Interviewer: The target is a Maf family protein from Kaistella sp.

Target sequence: MKILLASNSPRRKELLKALGFDFEVVSVDCDEVYPENLRVEKIAEYLSDLKADAYKNLESGEVLITADTIVALENEVLGKPKNALEAKQMLRKLSGKTHEVYTGITIRNSQKSISQTDVTHVETDDLTDQEIDFYIENYKPFDKAGA

Starting minibinder: SYIRIRFESENGFDFDVTIRPGDDKEKAKERMLNEFLEKFGEKFKNSKDEDEIIYLLKYIMSVIDGAALFEALFPLV

Computed backbone of the complex, before any changes:
Amino acid sequence: MKILLASNSPRRKELLKALGFDFEVVSVDCDEVYPENLRVEKIAEYLSDLKADAYKNLESGEVLITADTIVALENEVLGKPKNALEAKQMLRKLSGKTHEVYTGITIRNSQKSISQTDVTHVETDDLTDQEIDFYIENYKPFDKAGA
Amino acid sequence: SYIRIRFESENGFDFDVTIRPGDDKEKAKERMLNEFLEKFGEKFKNSKDEDEIIYLLKYIMSVIDGAALFEALFPLV
């Protein structure tokens, strides 16, 4: 049995390896497009399944893992920030509110596929601009997936 | 400033934690992770049944994603 991880997330790779799994990182070409009428809590799992469908080479004895993450505030999907300014604007928007992070996970072999959605509710206190600036400068959340 | 993280999985791994200034990040992370990493890592190493491994991976990926979110959000405090 061989595990194929279709994720570039450093944390997923680090933790999966720490648990003693041998795995190979694979790439999938997938447009991250979803139906406009899809409920926000269903998007991450849909995109994870779409990634899994794009992997055409799954053979007997192989197990594929795909994942995707969506951040939503009041049912509005927030895009990934591309720079520090966008990250700051996003954190200002989230400040003092509760937002949701949806993670879709797909695990499949040549015979079956299972999928799930995990929900994280993140409530923040009011964040000052100084706290936001410090976080962005020192942790670079736009370079790390899942913020 | 505080951050409250409430993680809900479909497979029963859930947690609700509030992070405040001065909390020990590594101790809190280590406590959350070590119990699961030790237990499931050894079980997965010993399994030969592909169906059992797929089911365990479903749970393990939830734990991994919850831990990654905790780590990413902790510095906001």

Designer: All structures and outcomes here are computational predictions, not measurements.

Interviewer: With the starting design as our template, how does the S1Y, I3V variant stack up on predicted binding?

Designer: Far behind. The binder's Ser1 hydrogen-bonds to target Glu131 in the template, while its Ile3 only grazes the target. The variant cannot be placed reliably, so contacts cannot explain the drop.

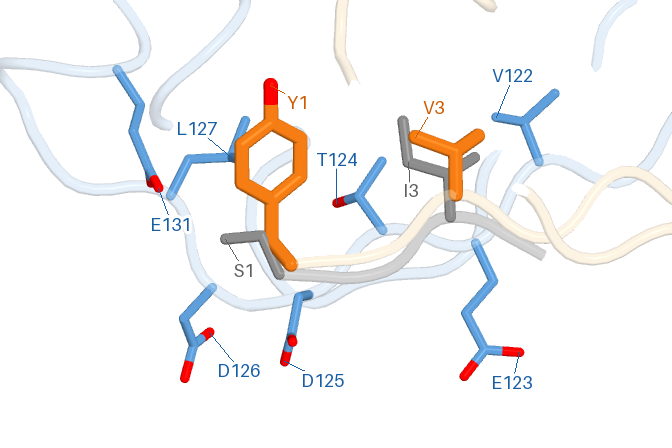
S1Y and I3V near target Val122 to Leu127 and Glu131, with old side chains gray, new ones orange and target residues blue. Each close-up shows one of several predicted models, with close polar atoms joined by dashes; the description keeps to bonds found in a majority of the models.

Interviewer: Where does Y2W with I3V stand relative to the template?

Designer: About level in the predictions, so the template stays. The binder's Trp2 keeps the backbone pairing with target Asp125, trades a hydrogen bond to target Glu123 for one to Asp125, and adds contact with neighboring Thr124. Binder Val3 is as peripheral as the isoleucine.

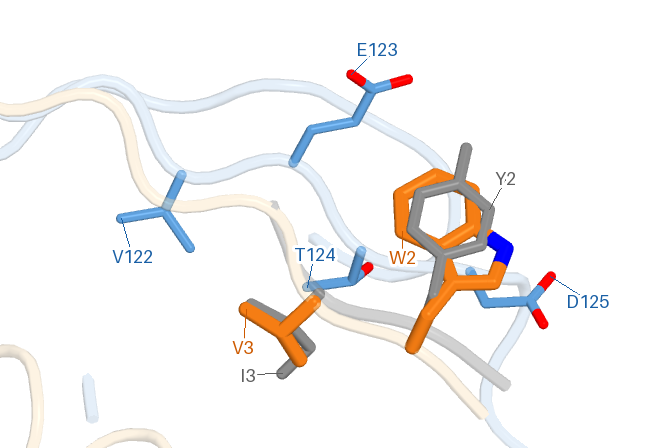
Y2W and I3V beside target Val122 to Asp125.

Interviewer: Do R6F, F7Y and E71D leave binding intact?

Designer: No, they impair predicted binding. On the binder's strand, Phe6 retains the contacts with target His121, while Tyr7 shifts from target Asp118 to Thr120. In its second helix, Asp71 loses the salt bridge to target Arg11, perhaps because it is shorter than glutamate. A backbone bond to target Val119 also disappears.

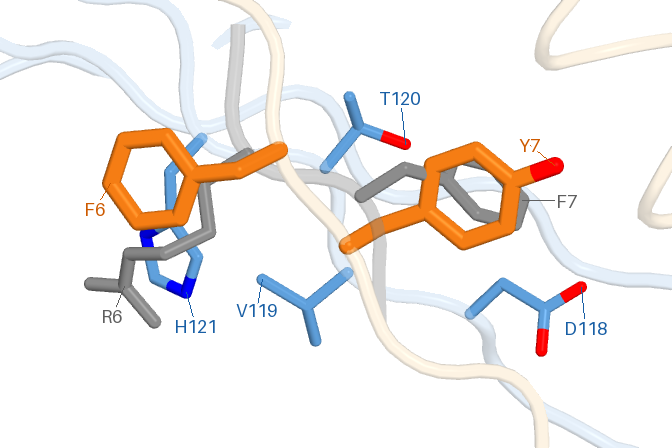
R6F and F7Y beside target Asp118 to His121.

Interviewer: Would I54F, A72H and L73Y count as affinity-maturing?

Designer: Yes, predicted affinity improves, and this becomes the template. All three sit in the binder's second helix. Phe54 keeps the contacts with target Val63, Ile107, Asn109 and Ile114, and its larger ring also reaches Arg108 and Lys112. Where Ala72 offers a backbone bond to target Tyr135, His72 meets target Lys144 and hydrogen-bonds to the Ala147 backbone. Tyr73 still rests against target Val122 and adds a hydrogen bond to His99. These gains may outweigh a lost salt bridge to target Arg11, but no single swap can be credited.

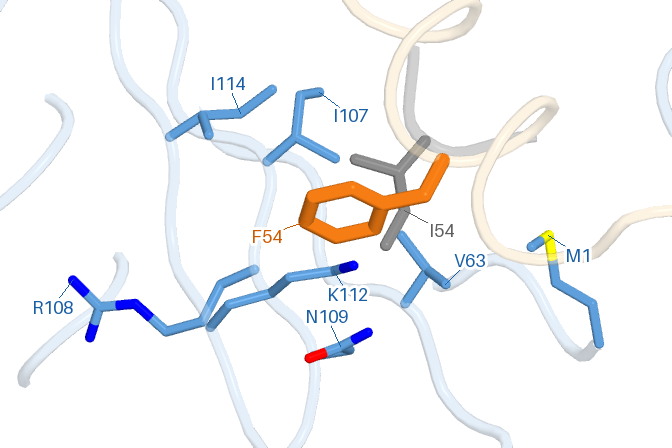
I54F among target Val63, Ile107, Arg108, Asn109, Lys112 and Ile114.

Interviewer: How does the N11H, M61A, Y73F variant compare with that template?

Designer: It is predicted to fall behind. The binder's loop residue 11 loses its hydrogen bond to target Gln116, and Phe73, lacking a hydroxyl, loses the one to target His99. Binder Ala61 still touches target Ile105 but no longer Ile65, probably leaving a hydrophobic gap.

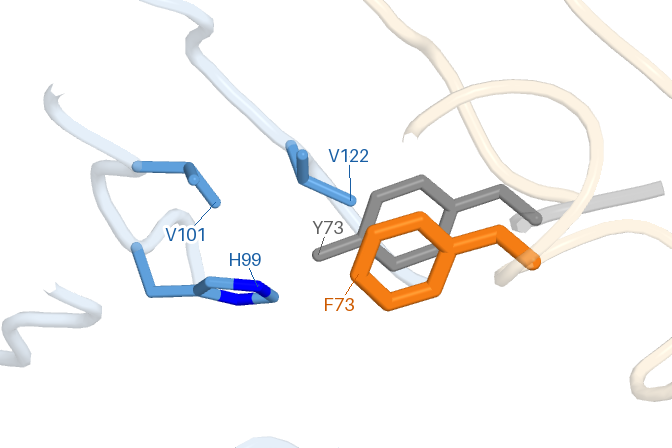
Y73F beside target His99, Val101 and Val122.

Interviewer: Where do H72I and P75M put the design?

Designer: Behind the template in modelled binding. The binder's Ile72 cannot make histidine's hydrogen bond to target Ala147, and it loses target Lys144 too. In the following loop, binder Met75 touches only target Tyr135, whereas proline also lies against Tyr139.

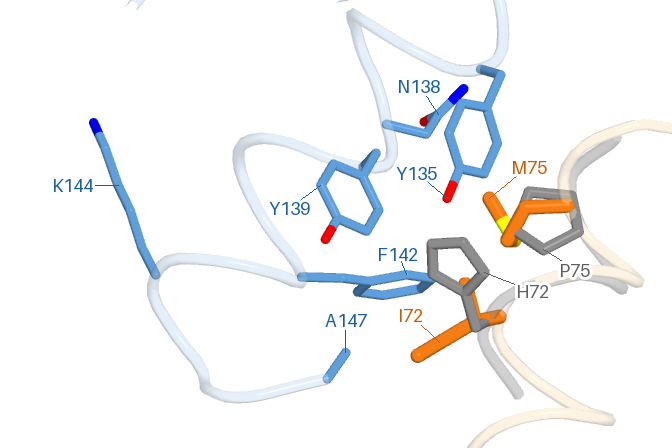
H72I and P75M near target Tyr135, Tyr139, Lys144 and Ala147.

Interviewer: Does binding hold up with S9D, N11F and L69Q?

Designer: No, it is predicted to weaken. Binder Asp9 loses serine's faint contact with target Asp118, possibly through charge repulsion, and Phe11 gives up the hydrogen bond to target Gln116. Binder Gln69 keeps leucine's partners, target Val101 and Thr120, though a polar amide may suit them less.

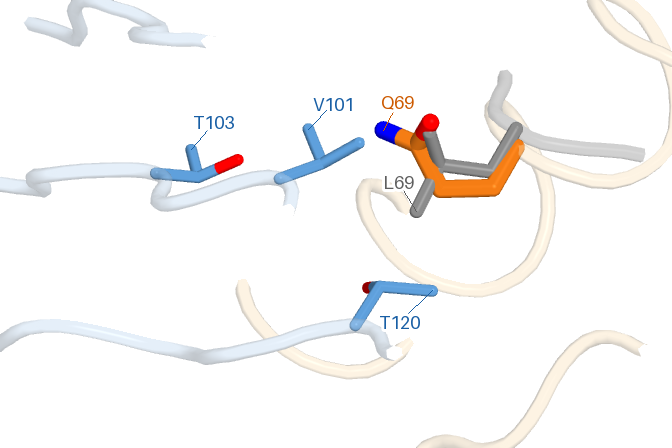
L69Q beside target Val101, Thr103 and Thr120.

Interviewer: Would Y2W with Y55E mature affinity?

Designer: No, predicted affinity stays about flat, and neither swap is kept. Binder Trp2 again moves its side-chain hydrogen bond to target Asp125. Binder Glu55 gives up tyrosine's packing against target Lys112 and Ile114, which suggests that packing is dispensable, unless the tryptophan compensates.

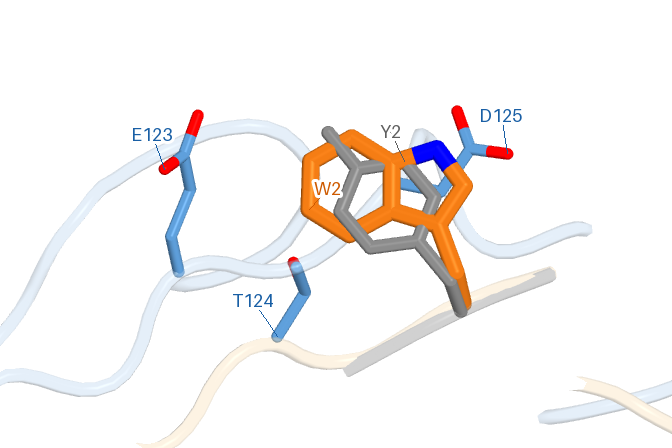
Y2W beside target Glu123, Thr124 and Asp125.

Interviewer: How does the I53F, I60T variant stack up?

Designer: Ahead in predicted binding, and it becomes the template. In the binder's second helix, Phe53 reaches target Ile3 as well as Met1, plausibly covering more hydrophobic surface than isoleucine. The smaller Thr60 still touches target Phe21, and the binder's first helix gains contacts with target Leu19. Either swap could be responsible.

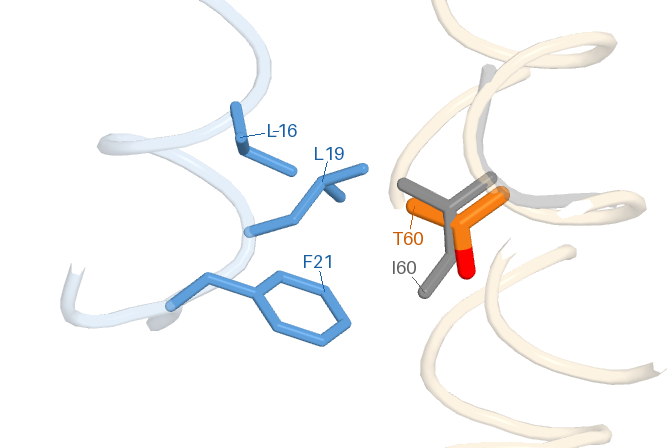
I60T near target Leu16, Leu19 and Phe21.

Interviewer: Where does L33I with F54H stand against it?

Designer: Behind, by prediction. In the binder's first helix, Leu33 nestles against target Leu15 and Leu19, whereas isoleucine merely brushes Leu15. Binder His54 loses target Arg108, Lys112 and Ile114, so a smaller, more polar ring may fill this site less well.

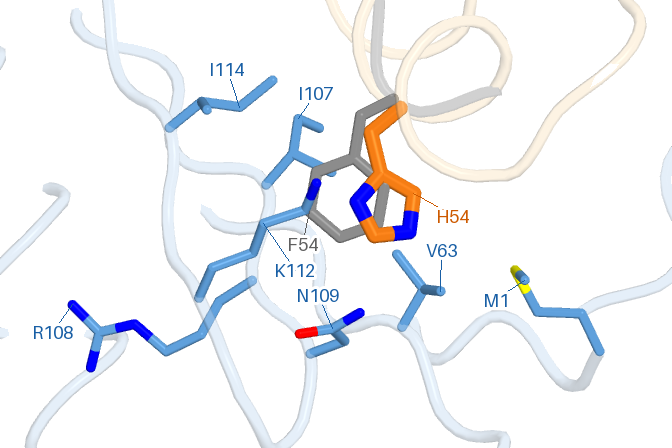
F54H among target Val63, Ile107, Asn109, Lys112 and Ile114.

Interviewer: Do E8Y, L33F and M61F leave binding intact?

Designer: No, computed binding suffers. Binder Tyr8 keeps its backbone pairing and adds target His121, and Phe61 adds target Leu5 and Leu16 to methionine's partners. But binder Phe33 trades target Leu15 and Leu19 for Ala18, and a salt bridge to target Arg11 goes. The bulky rings may disturb the fit despite their new contacts.

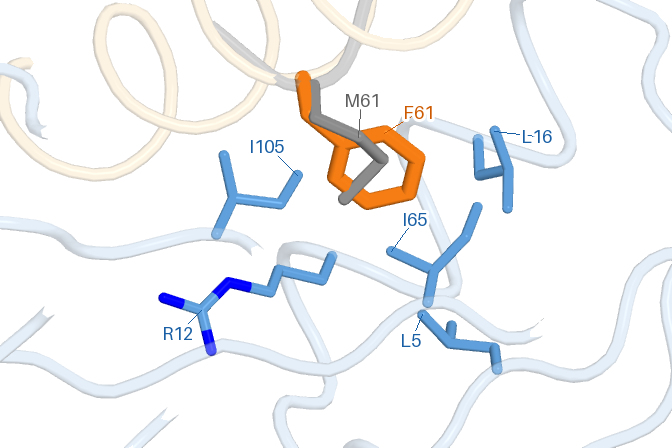
M61F among target Leu5, Arg12, Leu16, Ile65 and Ile105.

Interviewer: Would F44R with D51E be an affinity-maturing change?

Designer: Yes, predicted affinity rises by a large margin, making this the template. In the binder's first helix, Arg44 exchanges packing against target Phe21 for a hydrogen bond to the backbone of target Leu19. In the second, Glu51 preserves the salt bridge to target Lys112, perhaps at a more comfortable reach. The binder's N-terminus also adjusts its contacts. None of this clearly explains so large a gain.

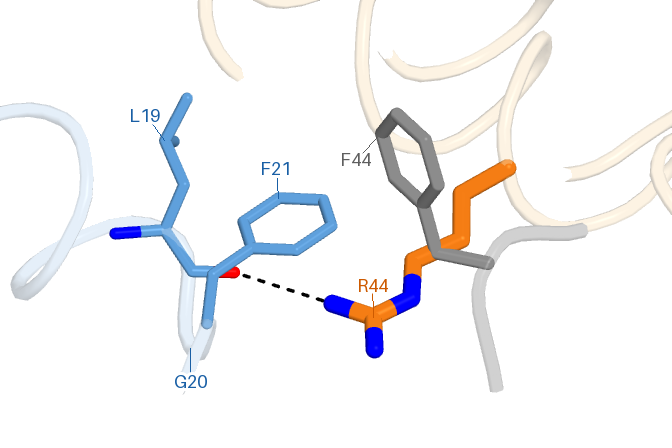
F44R near target Leu19, Gly20 and Phe21, with the old binder laid onto the new pose.

Interviewer: How does the I5L, P75K variant measure up?

Designer: It trails the template in the predictions. On the binder's strand, Leu5 meets target Val122, where isoleucine hardly engages. Binder Lys75 keeps proline's partners, target Tyr135 and Tyr139, but nearby His72 loses contacts with target Tyr135 and Lys144. Proline's rigidity may help hold that end in place.

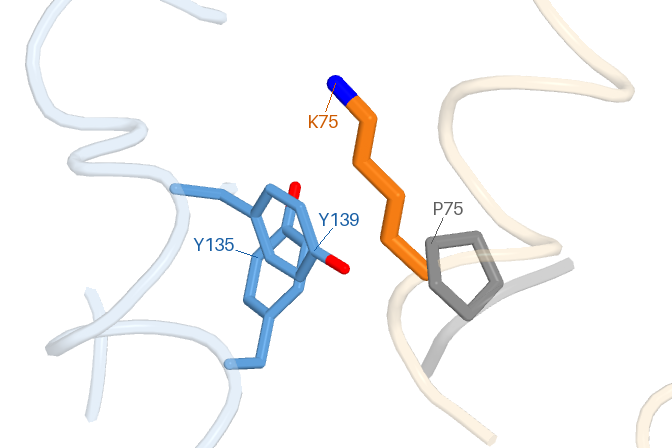
P75K beside target Tyr135 and Tyr139.

Interviewer: Where does S1N with E51W stand?

Designer: Far behind in predicted binding. Binder Asn1 keeps serine's hydrogen bond to target Glu131 but loses those to Asp125 and Asp126. Binder Trp51 lies against target Lys112 and Ile114 but cannot form the salt bridge, and Arg44 loses its bond to target Leu19. Packing seems a poor substitute for these polar links.

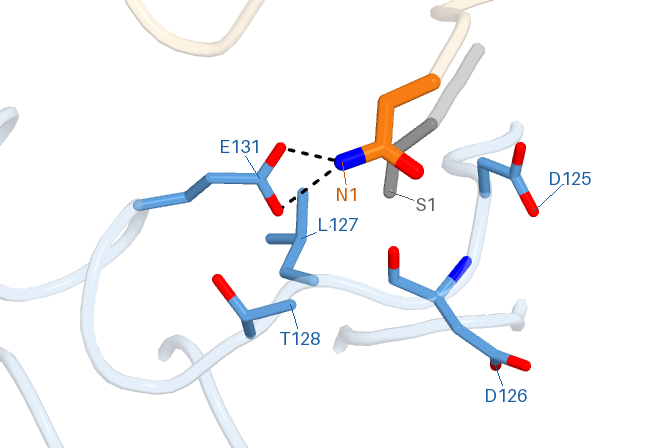
S1N near target Asp125, Asp126 and Glu131.

Interviewer: Is binding preserved with Y2W and P75K?

Designer: No, it is expected to weaken. Binder Trp2 again bonds to target Asp125 in place of Glu123. Binder Lys75 now touches only target Tyr139, and its neighbor Leu76 loses target Leu91. Since Y2W appears in two level variants, losing proline is the likelier cause.

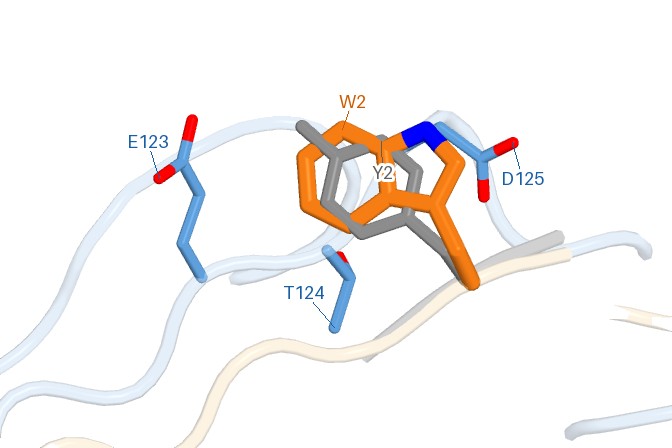
Y2W alongside target Glu123, Thr124 and Asp125.

Interviewer: Would F7Q with H72A mature affinity?

Designer: No, it erodes predicted affinity. Binder Gln7 replaces ring packing against target Asp118 with a hydrogen bond to Thr120. Binder Ala72 retains only its backbone bond to target Tyr135, losing histidine's side-chain contacts with target Tyr135, Lys144 and Ala147. That echoes the H72I variant, though neither isolates the position.

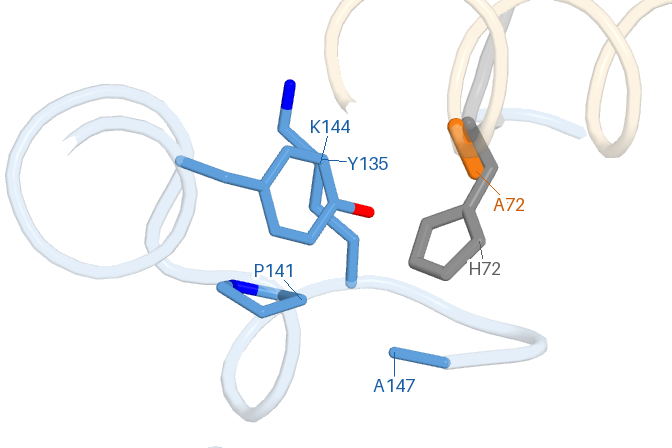
H72A near target Tyr135, Pro141, Lys144 and Ala147.

Interviewer: How does the Y2D, E51K variant stack up?

Designer: Far behind in the predictions, with no dependable placement on the target. Repulsion is a plausible reason: binder Asp2 would replace a ring lying against target Glu123 and Asp125, and binder Lys51 would face target Lys112, the glutamate's salt-bridge partner.

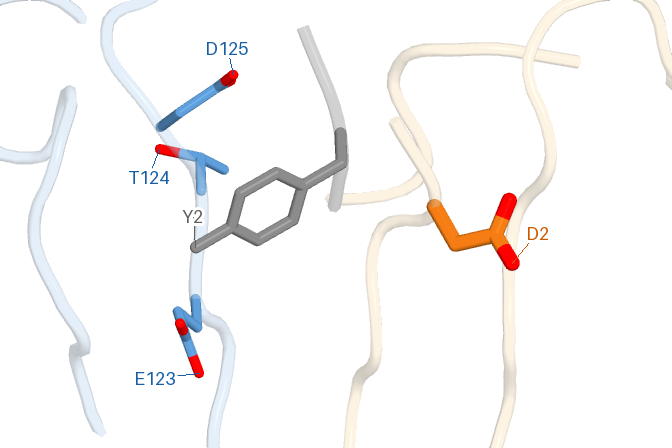
Y2D near target Glu123, Thr124 and Asp125, with the variant laid onto the earlier design's pose.

Interviewer: Where does R6T with F7W stand relative to the template?

Designer: Far behind in modelled binding. Binder Thr6 keeps the backbone pairing with target His121 but loses arginine's packing there. Binder Trp7 touches target Thr120 as well as Asp118, while the N-terminal bonds to target Asp125 rearrange. These modest changes do not fully explain the large drop.

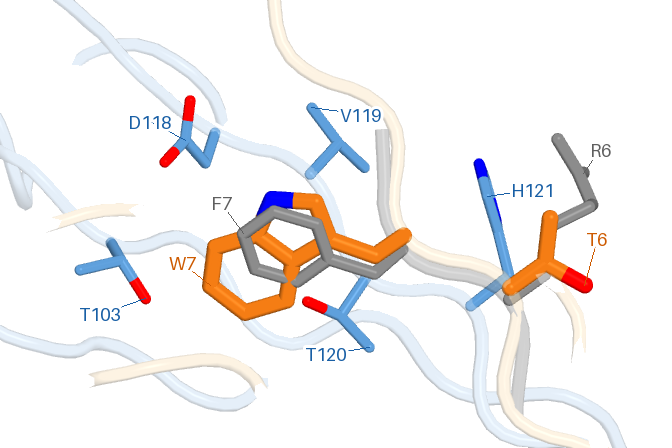
R6T and F7W near target Thr103 and Asp118 to His121.

Interviewer: Which design comes out best overall?

Designer: The one carrying F44R, D51E, I53F, I54F, I60T, A72H and L73Y. Its interface is confidently modelled, and it is predicted to bind far better than the start.

Final sequence: SYIRIRFESENGFDFDVTIRPGDDKEKAKERMLNEFLEKFGEKRKNSKDEEEFFYLLKYTMSVIDGAALFEHYFPLV

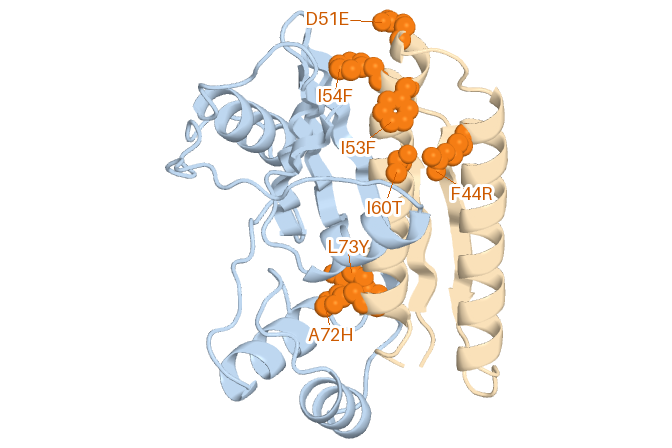
The whole final complex, with the target pale blue, the binder pale orange and side chains that differ from the start as orange spheres.

Interviewer: What does this target want from a binder?

Designer: The swaps come in groups, so individual preferences are inferences. The predictions favor a binder strand whose residues 4, 6 and 8 pair with the backbone of target Glu123, His121 and Val119. Alongside it, they favor a helix that covers the target's hydrophobic surface with aromatic Phe53 and Phe54 and nonpolar Leu57, Met61, Ile64 and Leu69.

Around that core, they favor matched polar groups on the binder: Ser1 and an aromatic hydrogen-bond donor at position 2 by the target's acidic stretch, Asn11 for target Gln116, Arg44 for the target's Leu19 backbone, and acids at 51 and 65 for target Lys112 and Arg12. Near the binder's C-terminus, His72 and Tyr73 both pack and hydrogen-bond, followed by a rigid Pro75.

The predictions argue against like charges facing each other at binder positions 2 and 51, removing hydrogen-bonding groups at 11, 72 or 73, and replacing Ser1, Arg6, Phe7, Leu33 or Pro75. They favor added bulk only where it extends the contact without disturbing the surrounding fit.